Reading the interface of a minibinder on a HEAT repeat protein

The surface covered by this binder is built almost entirely from helices. It runs from a greasy stretch near the target's N-terminus into a region where hydrophobic side chains lie among charged ones. The target is a HEAT repeat domain-containing protein from Verrucomicrobiota, possibly just one domain of it, and the binder is a 64-residue miniprotein with two helices. All structures and binding effects here are computed and would need experiments to confirm them.

Target sequence: MRISRQQKLWTAWGGCALLIAMLAIAYFSGHIQFMNPANALRSQAEPDRFDGLIYIANKGTEGRRWQYLVIQTLSNDPSPDIREMAVITLRELGKDAESMKCLRKCLATEKEAIVKEAIKDLLWQWQP

Starting binder: EEEEEEEEEDLTDEQMEAKILRAVAAAILASGGKPTPPEIGEIYRKAVRDVLREKLRRARRRKR

This is the structural model for those sequences.
């Protein structure tokens, strides 16, 4: 089977992209694994705050010790991407009455569609 | 007597990792070049967000 020069280049670049992706994931997930999420959530840099939320979400129910920070972030963070990630993080912490109270309050005032949809999806999932 | 199952299929850790890997690789490939480390970081964060958003939507339950 003959492969054109362009097909060879695309195949090789696809293999390189996969290897780069694997290395990047290992690097960033390793970096996040050892961070202090409370400090990360106080950072003025949005990527740091995002990484802090990833850390907390990865803890699952053990991450509930940071629930107050996640709720604070959902209520106050200026970035809609960070507020959406806070909703996702609350889901990973597990169904909780305080989280539901915050989600209902934030839904009433939230203006960004991506955040509103995430809140609605989570409240729907957590209905009795 | 047959219990109706809700669509609560959560993505496994392996499925999430595979989806993140594919998303990051596809974005790097689409960049057409050699993305810088900060650009790769943004690609990674977007991929994680997109996969976690999908997980949230898949775990959605509809009451009868």
């Amino acid at each position: 089977m003959r492969i054109s020069r362009q097909q060879k280049l695309w195949t090789a670049w696809g293999g390189c992209a996969l290897l780069i992706a694997m290395l990047a994931i290992a690097y960033f997930s390793g970096h996040i694994q050892f961070m202090n999420p409370a400090n990360a959530l106080r950072s003025q840099a949005e990527p740091d705050r995002f990484d802090g939320l990833i850390y907390i979400a990865n803890k699952g129910t053990e991450g509930r010790r940071w629930q107050y920070l996640v709720i604070q972030t959902l209520s106050n963070d200026p970035s809609p991407d960070i507020r959406e990630m806070a909703v996702i993080t609350l889901r990973e912490l597990g169904k909780d009455a305080e989280s539901m109270k915050c989600l209902r309050k934030c839904l009433a005032t939230e203006k960004e569609a991506i955040v509103k949809e995430a809140i609605k999806d989570l409240l729907w999932q957590w209905q009795p | 007597e047959e219990e109706e199952e809700e669509e609560e299929e959560d993505l496994t850790d392996e499925q999430m990792e595979a989806k993140i890997l594919r998303a990051v690789a596809a974005a790097i490939l689409a960049s057409g070049g050699k993305p810088t480390p900060p650009e790769i970081g943004e690609i990674y964060r977007k991929a994680v967000r997109d996969v976690l958003r999908e997980k949230l939507r898949r775990a959605r339950r509809r009451k009868r």

Each mutant is compared with its parent, the best design so far. Substitutions always belong to the binder.

Mutant 1. L52F versus the parent: stronger predicted binding. In the binder's second helix, L52 rests against target M85 and I88. Phenylalanine keeps both and also reaches E92, although binder L56 loses touch with target R91. The larger ring probably fills this largely hydrophobic site more completely. L52F is carried forward.

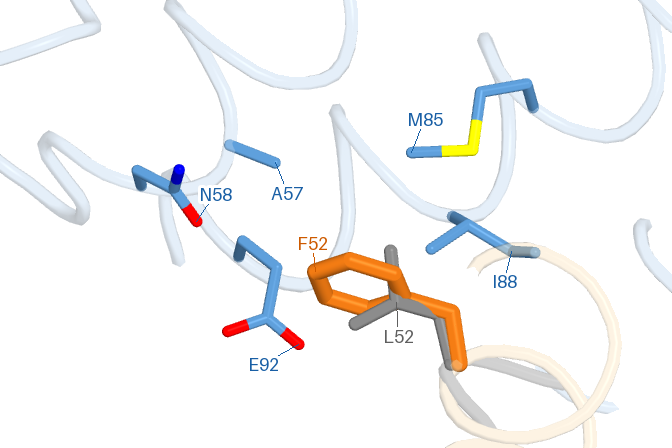
L52F near target M85, I88 and E92, with the old side chain gray, the new one orange and target residues blue. In every panel, a dashed line is a polar contact in that particular model; a bond that most other predictions lack is treated as absent in the text.

Mutant 2. For binding to the target, K55R is predicted to be neutral. Either side chain at this second-helix position forms a salt bridge with target E92 while lying against the like-charged R91. Arginine inherits both the attraction and the repulsion, which may explain the tie. The parent stays.

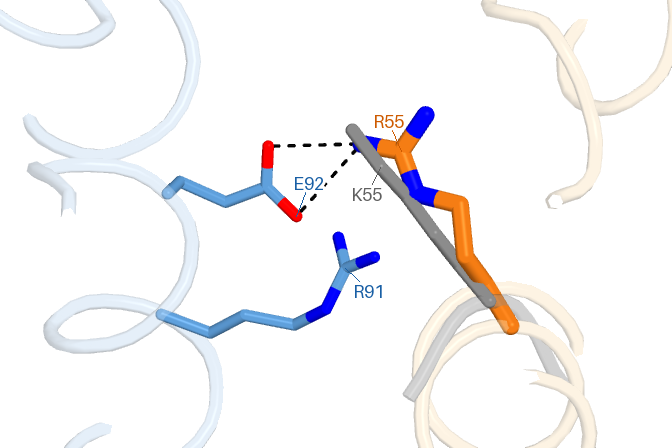
K55R beside target R91 and E92.

Mutant 3. Next comes R45E, which is predicted to bind far more weakly than the parent. R45, in the second helix, lies against target P47 and F50 and pairs with D51. The mutant cannot be placed reliably, so its contacts are unknown. A reasonable inference is that reversing the charge turns attraction to D51 into repulsion. R45 is retained.

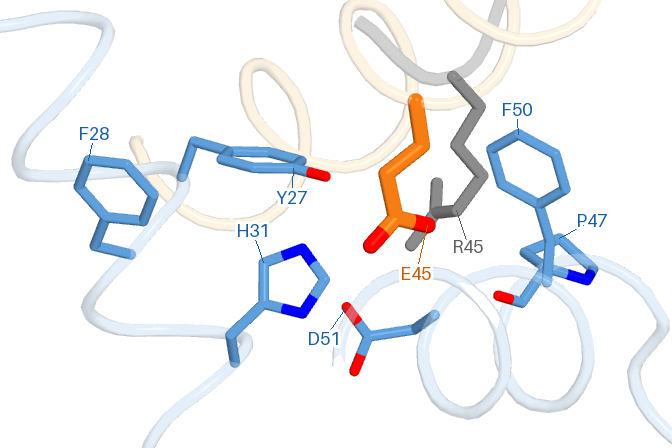
R45E with target P47, F50 and D51.

Mutant 4. Frankly, V48M/R61F looks like a wash in the predictions. Both positions are in the second helix. Methionine keeps the valine's contact with target I54 and adds F50, whereas F61 gives up the arginine's contact with W124 and finds no lasting partner. A gain and a loss may cancel, or neither may matter much. Neither substitution is kept.

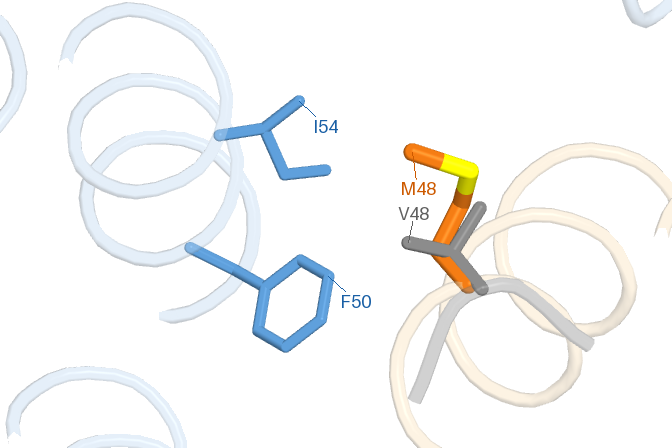
V48M next to target F50 and I54.

Mutant 5. Predicted binding after V48R is weaker. Arginine still touches target I54 and adds a salt bridge to D51, but the binder settles into a different pose. Perhaps a long, charged side chain cannot fit where valine sits without disturbing the interface. Notice that a new salt bridge does not guarantee a better design. V48 stays.

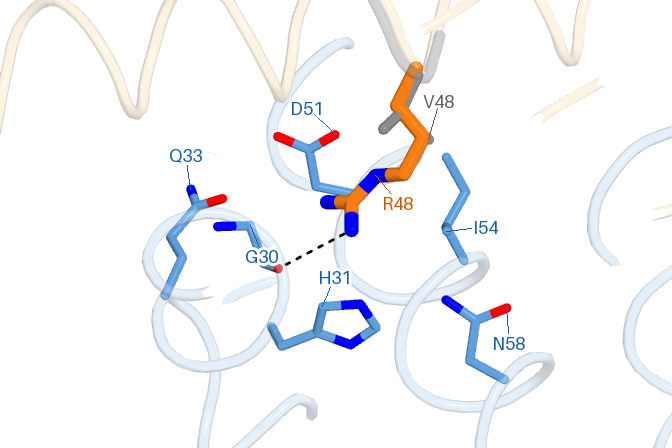
V48R near target D51, I54 and N58, with the old binder laid onto the new pose.

Mutant 6. D10E/L21A/F52L/R64Q versus the parent: weaker predicted binding. In the loops, E10 preserves the salt bridge to target R91 and Q64 sits closer against W124. In the first helix, however, L21 meets target L18, A21, M22 and I25, whereas alanine misses M22 and only grazes the rest. F52L undoes the earlier gain and loses E92. The two shrunken hydrophobic side chains are the likely cause, though their shares cannot be separated. The set is dropped.

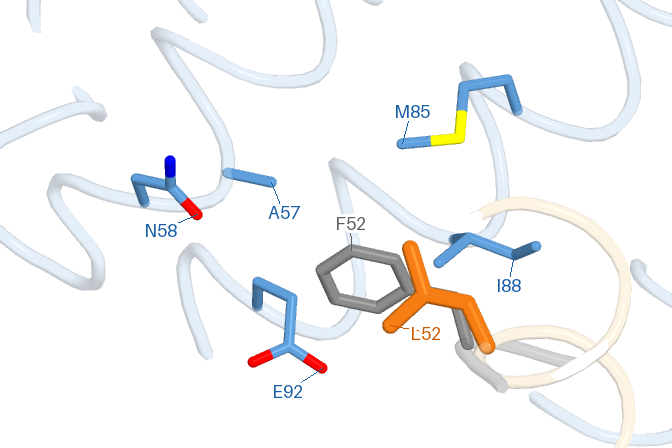
F52L near target M85, I88 and E92.

Mutant 7. For binding, I28L/V48E/R53N/R61K is predicted to be severely detrimental. In the parent, first-helix I28 nestles among target W13, A17, I20 and A21, while V48 meets I54, R53 pairs with E84, and R61 touches W124. The mutant has no dependable pose. Putting an acid beside I54 and D51 and removing the charge that pairs with E84 are plausible causes, but no single substitution can be blamed. The parent stands.

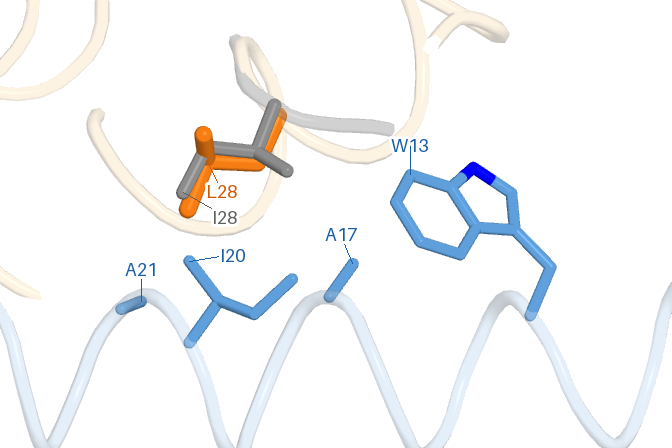
I28L among target W13, A17, I20 and A21, with the mutant laid onto the earlier design's pose.

Mutant 8. Now consider R49K, which is predicted to bind more strongly than the parent. In the second helix, R49 touches target F50 and pairs with D81. Lysine keeps both, adds a salt bridge to E84, and lies along E84 and M85. Its slimmer tip seems better placed to serve both acids. Binder L56 also regains target R91. R49K joins the parent.

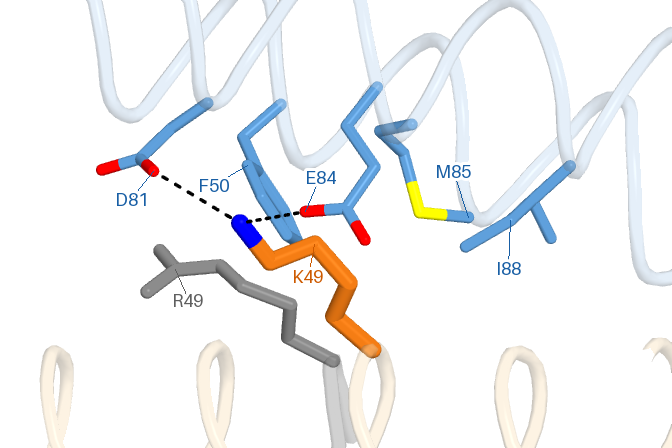
R49K with target F50, D81, E84 and M85.

Mutant 9. On the computed evidence, I20V/L56M looks like an improvement. In the first helix, valine touches target I25 just as isoleucine does. In the second, M56 keeps target R91, D121 and L122, loses A118, and makes a hydrogen bond from its backbone to Q125. Binder K63 gains a hydrogen bond to the backbone of target W124. The new contacts suggest that flexible methionine lets this end of the helix settle better, but neither substitution is tested alone. Both are kept.

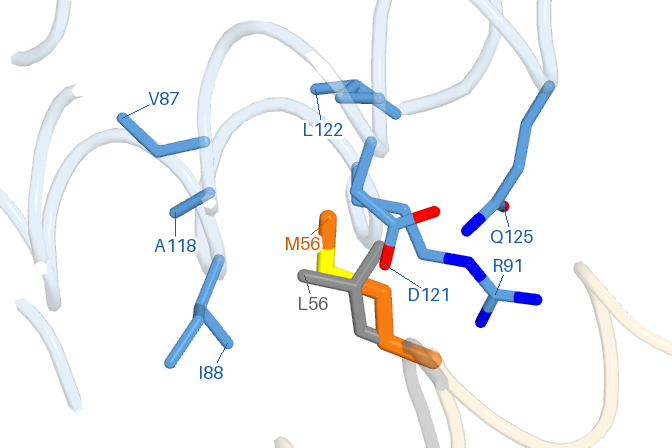
L56M among target R91, A118, D121, L122 and Q125.

Mutant 10. Binding after R60H is predicted to be stronger. Late in the second helix, R60 pairs with target D121 and leans on W124. Histidine trades the salt bridge for a hydrogen bond and lies against both residues. Elsewhere, binder I28 picks up target W13, and binder K63 bonds to the backbone of target Q125. A compact polar ring may suit this spot better than a long cation. R60H is carried forward.

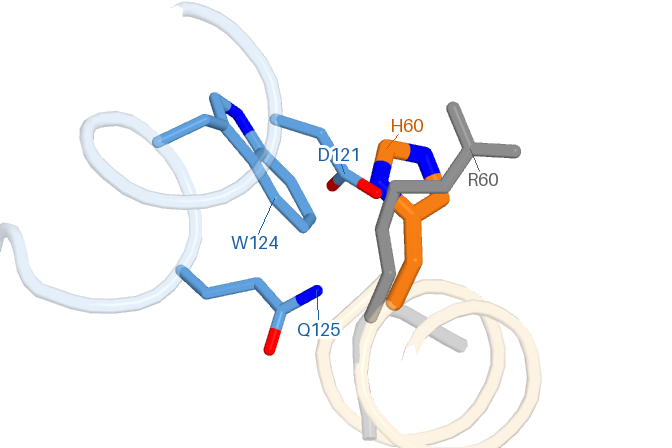
R60H beside target D121, W124 and Q125.

Mutant 11. L29E versus the parent: equivalent predicted binding. In the first helix, L29 rests against target W13 and hydrogen bonds to it through its backbone. Glutamate merely brushes G14 and A17, and binder I28 also loses W13. These losses do not explain the tie, unless this edge of the interface contributes little. L29 stays.

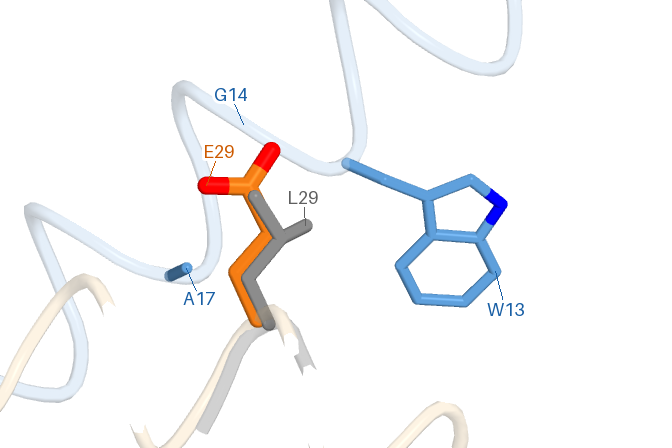
L29E near target W13, G14 and A17.

Mutant 12. For binding, E1D/E17Q/P37M/R64Q is predicted to be beneficial. Positions 1 and 17 have no persistent target contact before or after. In the second helix, P37 only skims target F28, whereas methionine lies against both Y27 and F28. The terminal Q64 firms up a marginal contact with target W124, while binder I28 loses target W13. Covering two aromatic rings with methionine is an appealing explanation, but the credit belongs to the group. All four enter the parent.

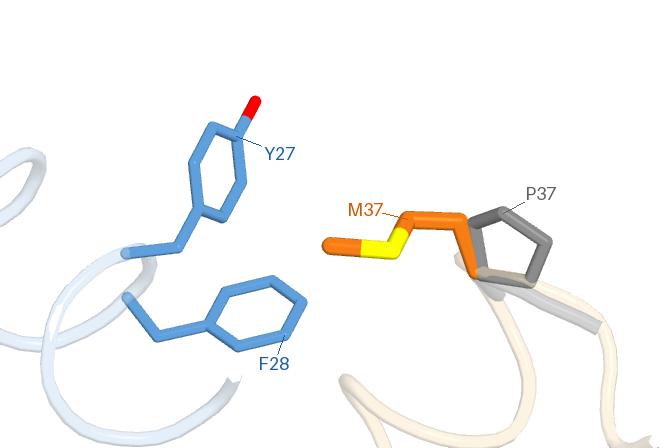
P37M next to target Y27 and F28.

Mutant 13. We turn to L29F, which is predicted to bind about as strongly as the parent. Leucine here now touches target W10, W13 and A17. Phenylalanine adds G14 and a hydrogen bond from its backbone to W13, and binder I28 recovers W13. With glutamate also neutral, position 29 appears tolerant, and extra contacts there buy little. L29 is retained.

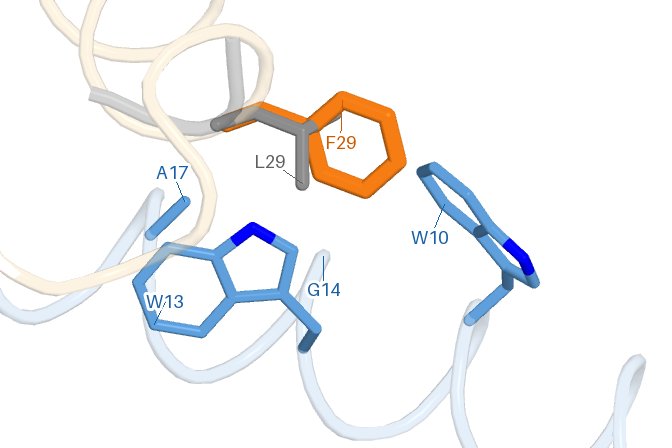
L29F with target W10, W13, G14 and A17.

Mutant 14. The I40L mutant looks like a draw in the modelling. Leucine keeps this second-helix position against target F28 and adds A24. Binder Y44 gains target S29, while binder L29 loses target W10. Exchanging similar hydrophobic side chains seems only to shuffle contacts. The parent is unchanged.

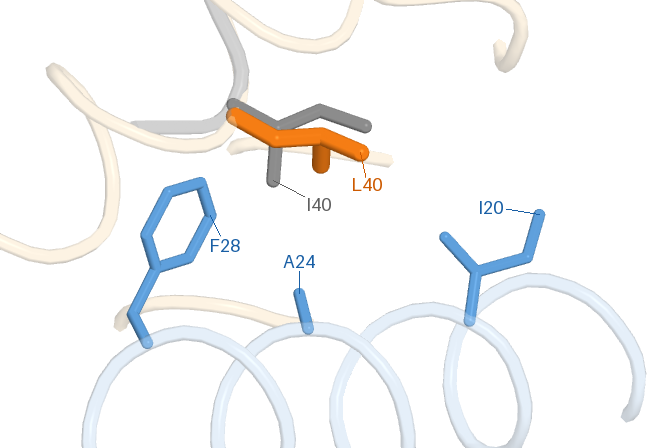
I40L near target A24 and F28.

Mutant 15. Predicted binding after E42L/A59K is weaker. Both sit in the second helix, where E42 grazes target P47 and A59 grazes R91 and Q125. L42 finds no regular partner. K59 lies against Q125 but brings its positive charge close to R91. Binder V24, L29 and M56 also lose target I25, W10 and D121, respectively. Repulsion from R91 is a plausible cause, though it is not isolated. Both substitutions are discarded.

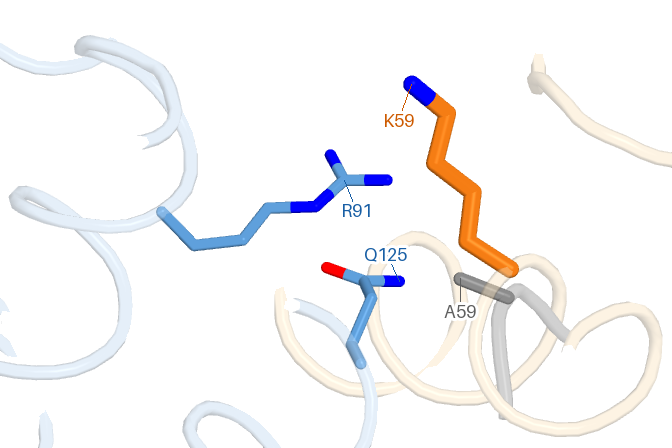
A59K beside target R91 and Q125.

Mutant 16. V24M/L29F/Y44L/Q64K versus the parent: weaker predicted binding. M24 keeps target A21 and I25, and L44 keeps I25 and F28. F29 trades target A17 for G14 and a hydrogen bond to W13, while K64 loosens the contact with W124. Since L29F alone is neutral, suspicion falls on the other three or on the combination, but the contacts offer no clear explanation. The parent stands.

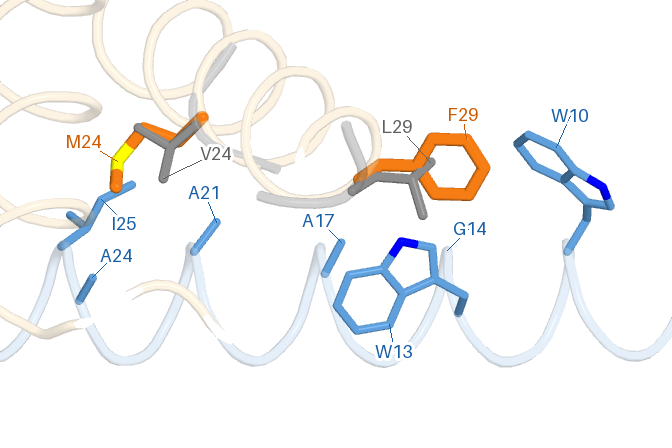
L29F and V24M along target W10, W13, G14, A17, A21 and I25.

The best design is therefore mutant 12, which carries E1D/E17Q/I20V/P37M/R49K/F52 in place of L52, and L56M/R60H/R64Q. It has a confidently modelled interface and is predicted to bind far better than the starting design.

Final binder: DEEEEEEEEDLTDEQMQAKVLRAVAAAILASGGKPTMPEIGEIYRKAVKDVFREKMRRAHRRKQ

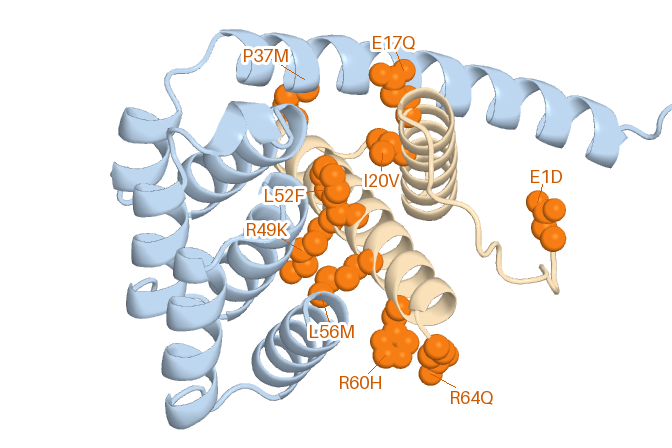
The final complex, with the target pale blue, the binder pale orange and side chains that differ from the start as orange spheres.

What does this target want? Along its greasy stretch from A17 to F28, the predictions favor hydrophobic cover, supplied by binder V20, L21, V24, A25, I28, M37, I40 and Y44, although most of these are never varied alone. In the middle of the site, they favor a nonpolar residue at binder position 48 against target I54 and an aromatic ring at 52 over M85 and I88. The target's acids are met by binder cations: R45 for D51, K49 for D81 and E84, R53 for E84, and K55 for E92. At the far end, the favored design puts M56 against target L122 and H60 against D121 and W124.

The predictions argue against an acid at binder position 45 and a charged residue at 48. More tentatively, they discourage shrinking L21 or adding positive charge at 59, near target R91. Position 29 tolerates very different side chains, a reminder that more contacts need not mean stronger predicted binding.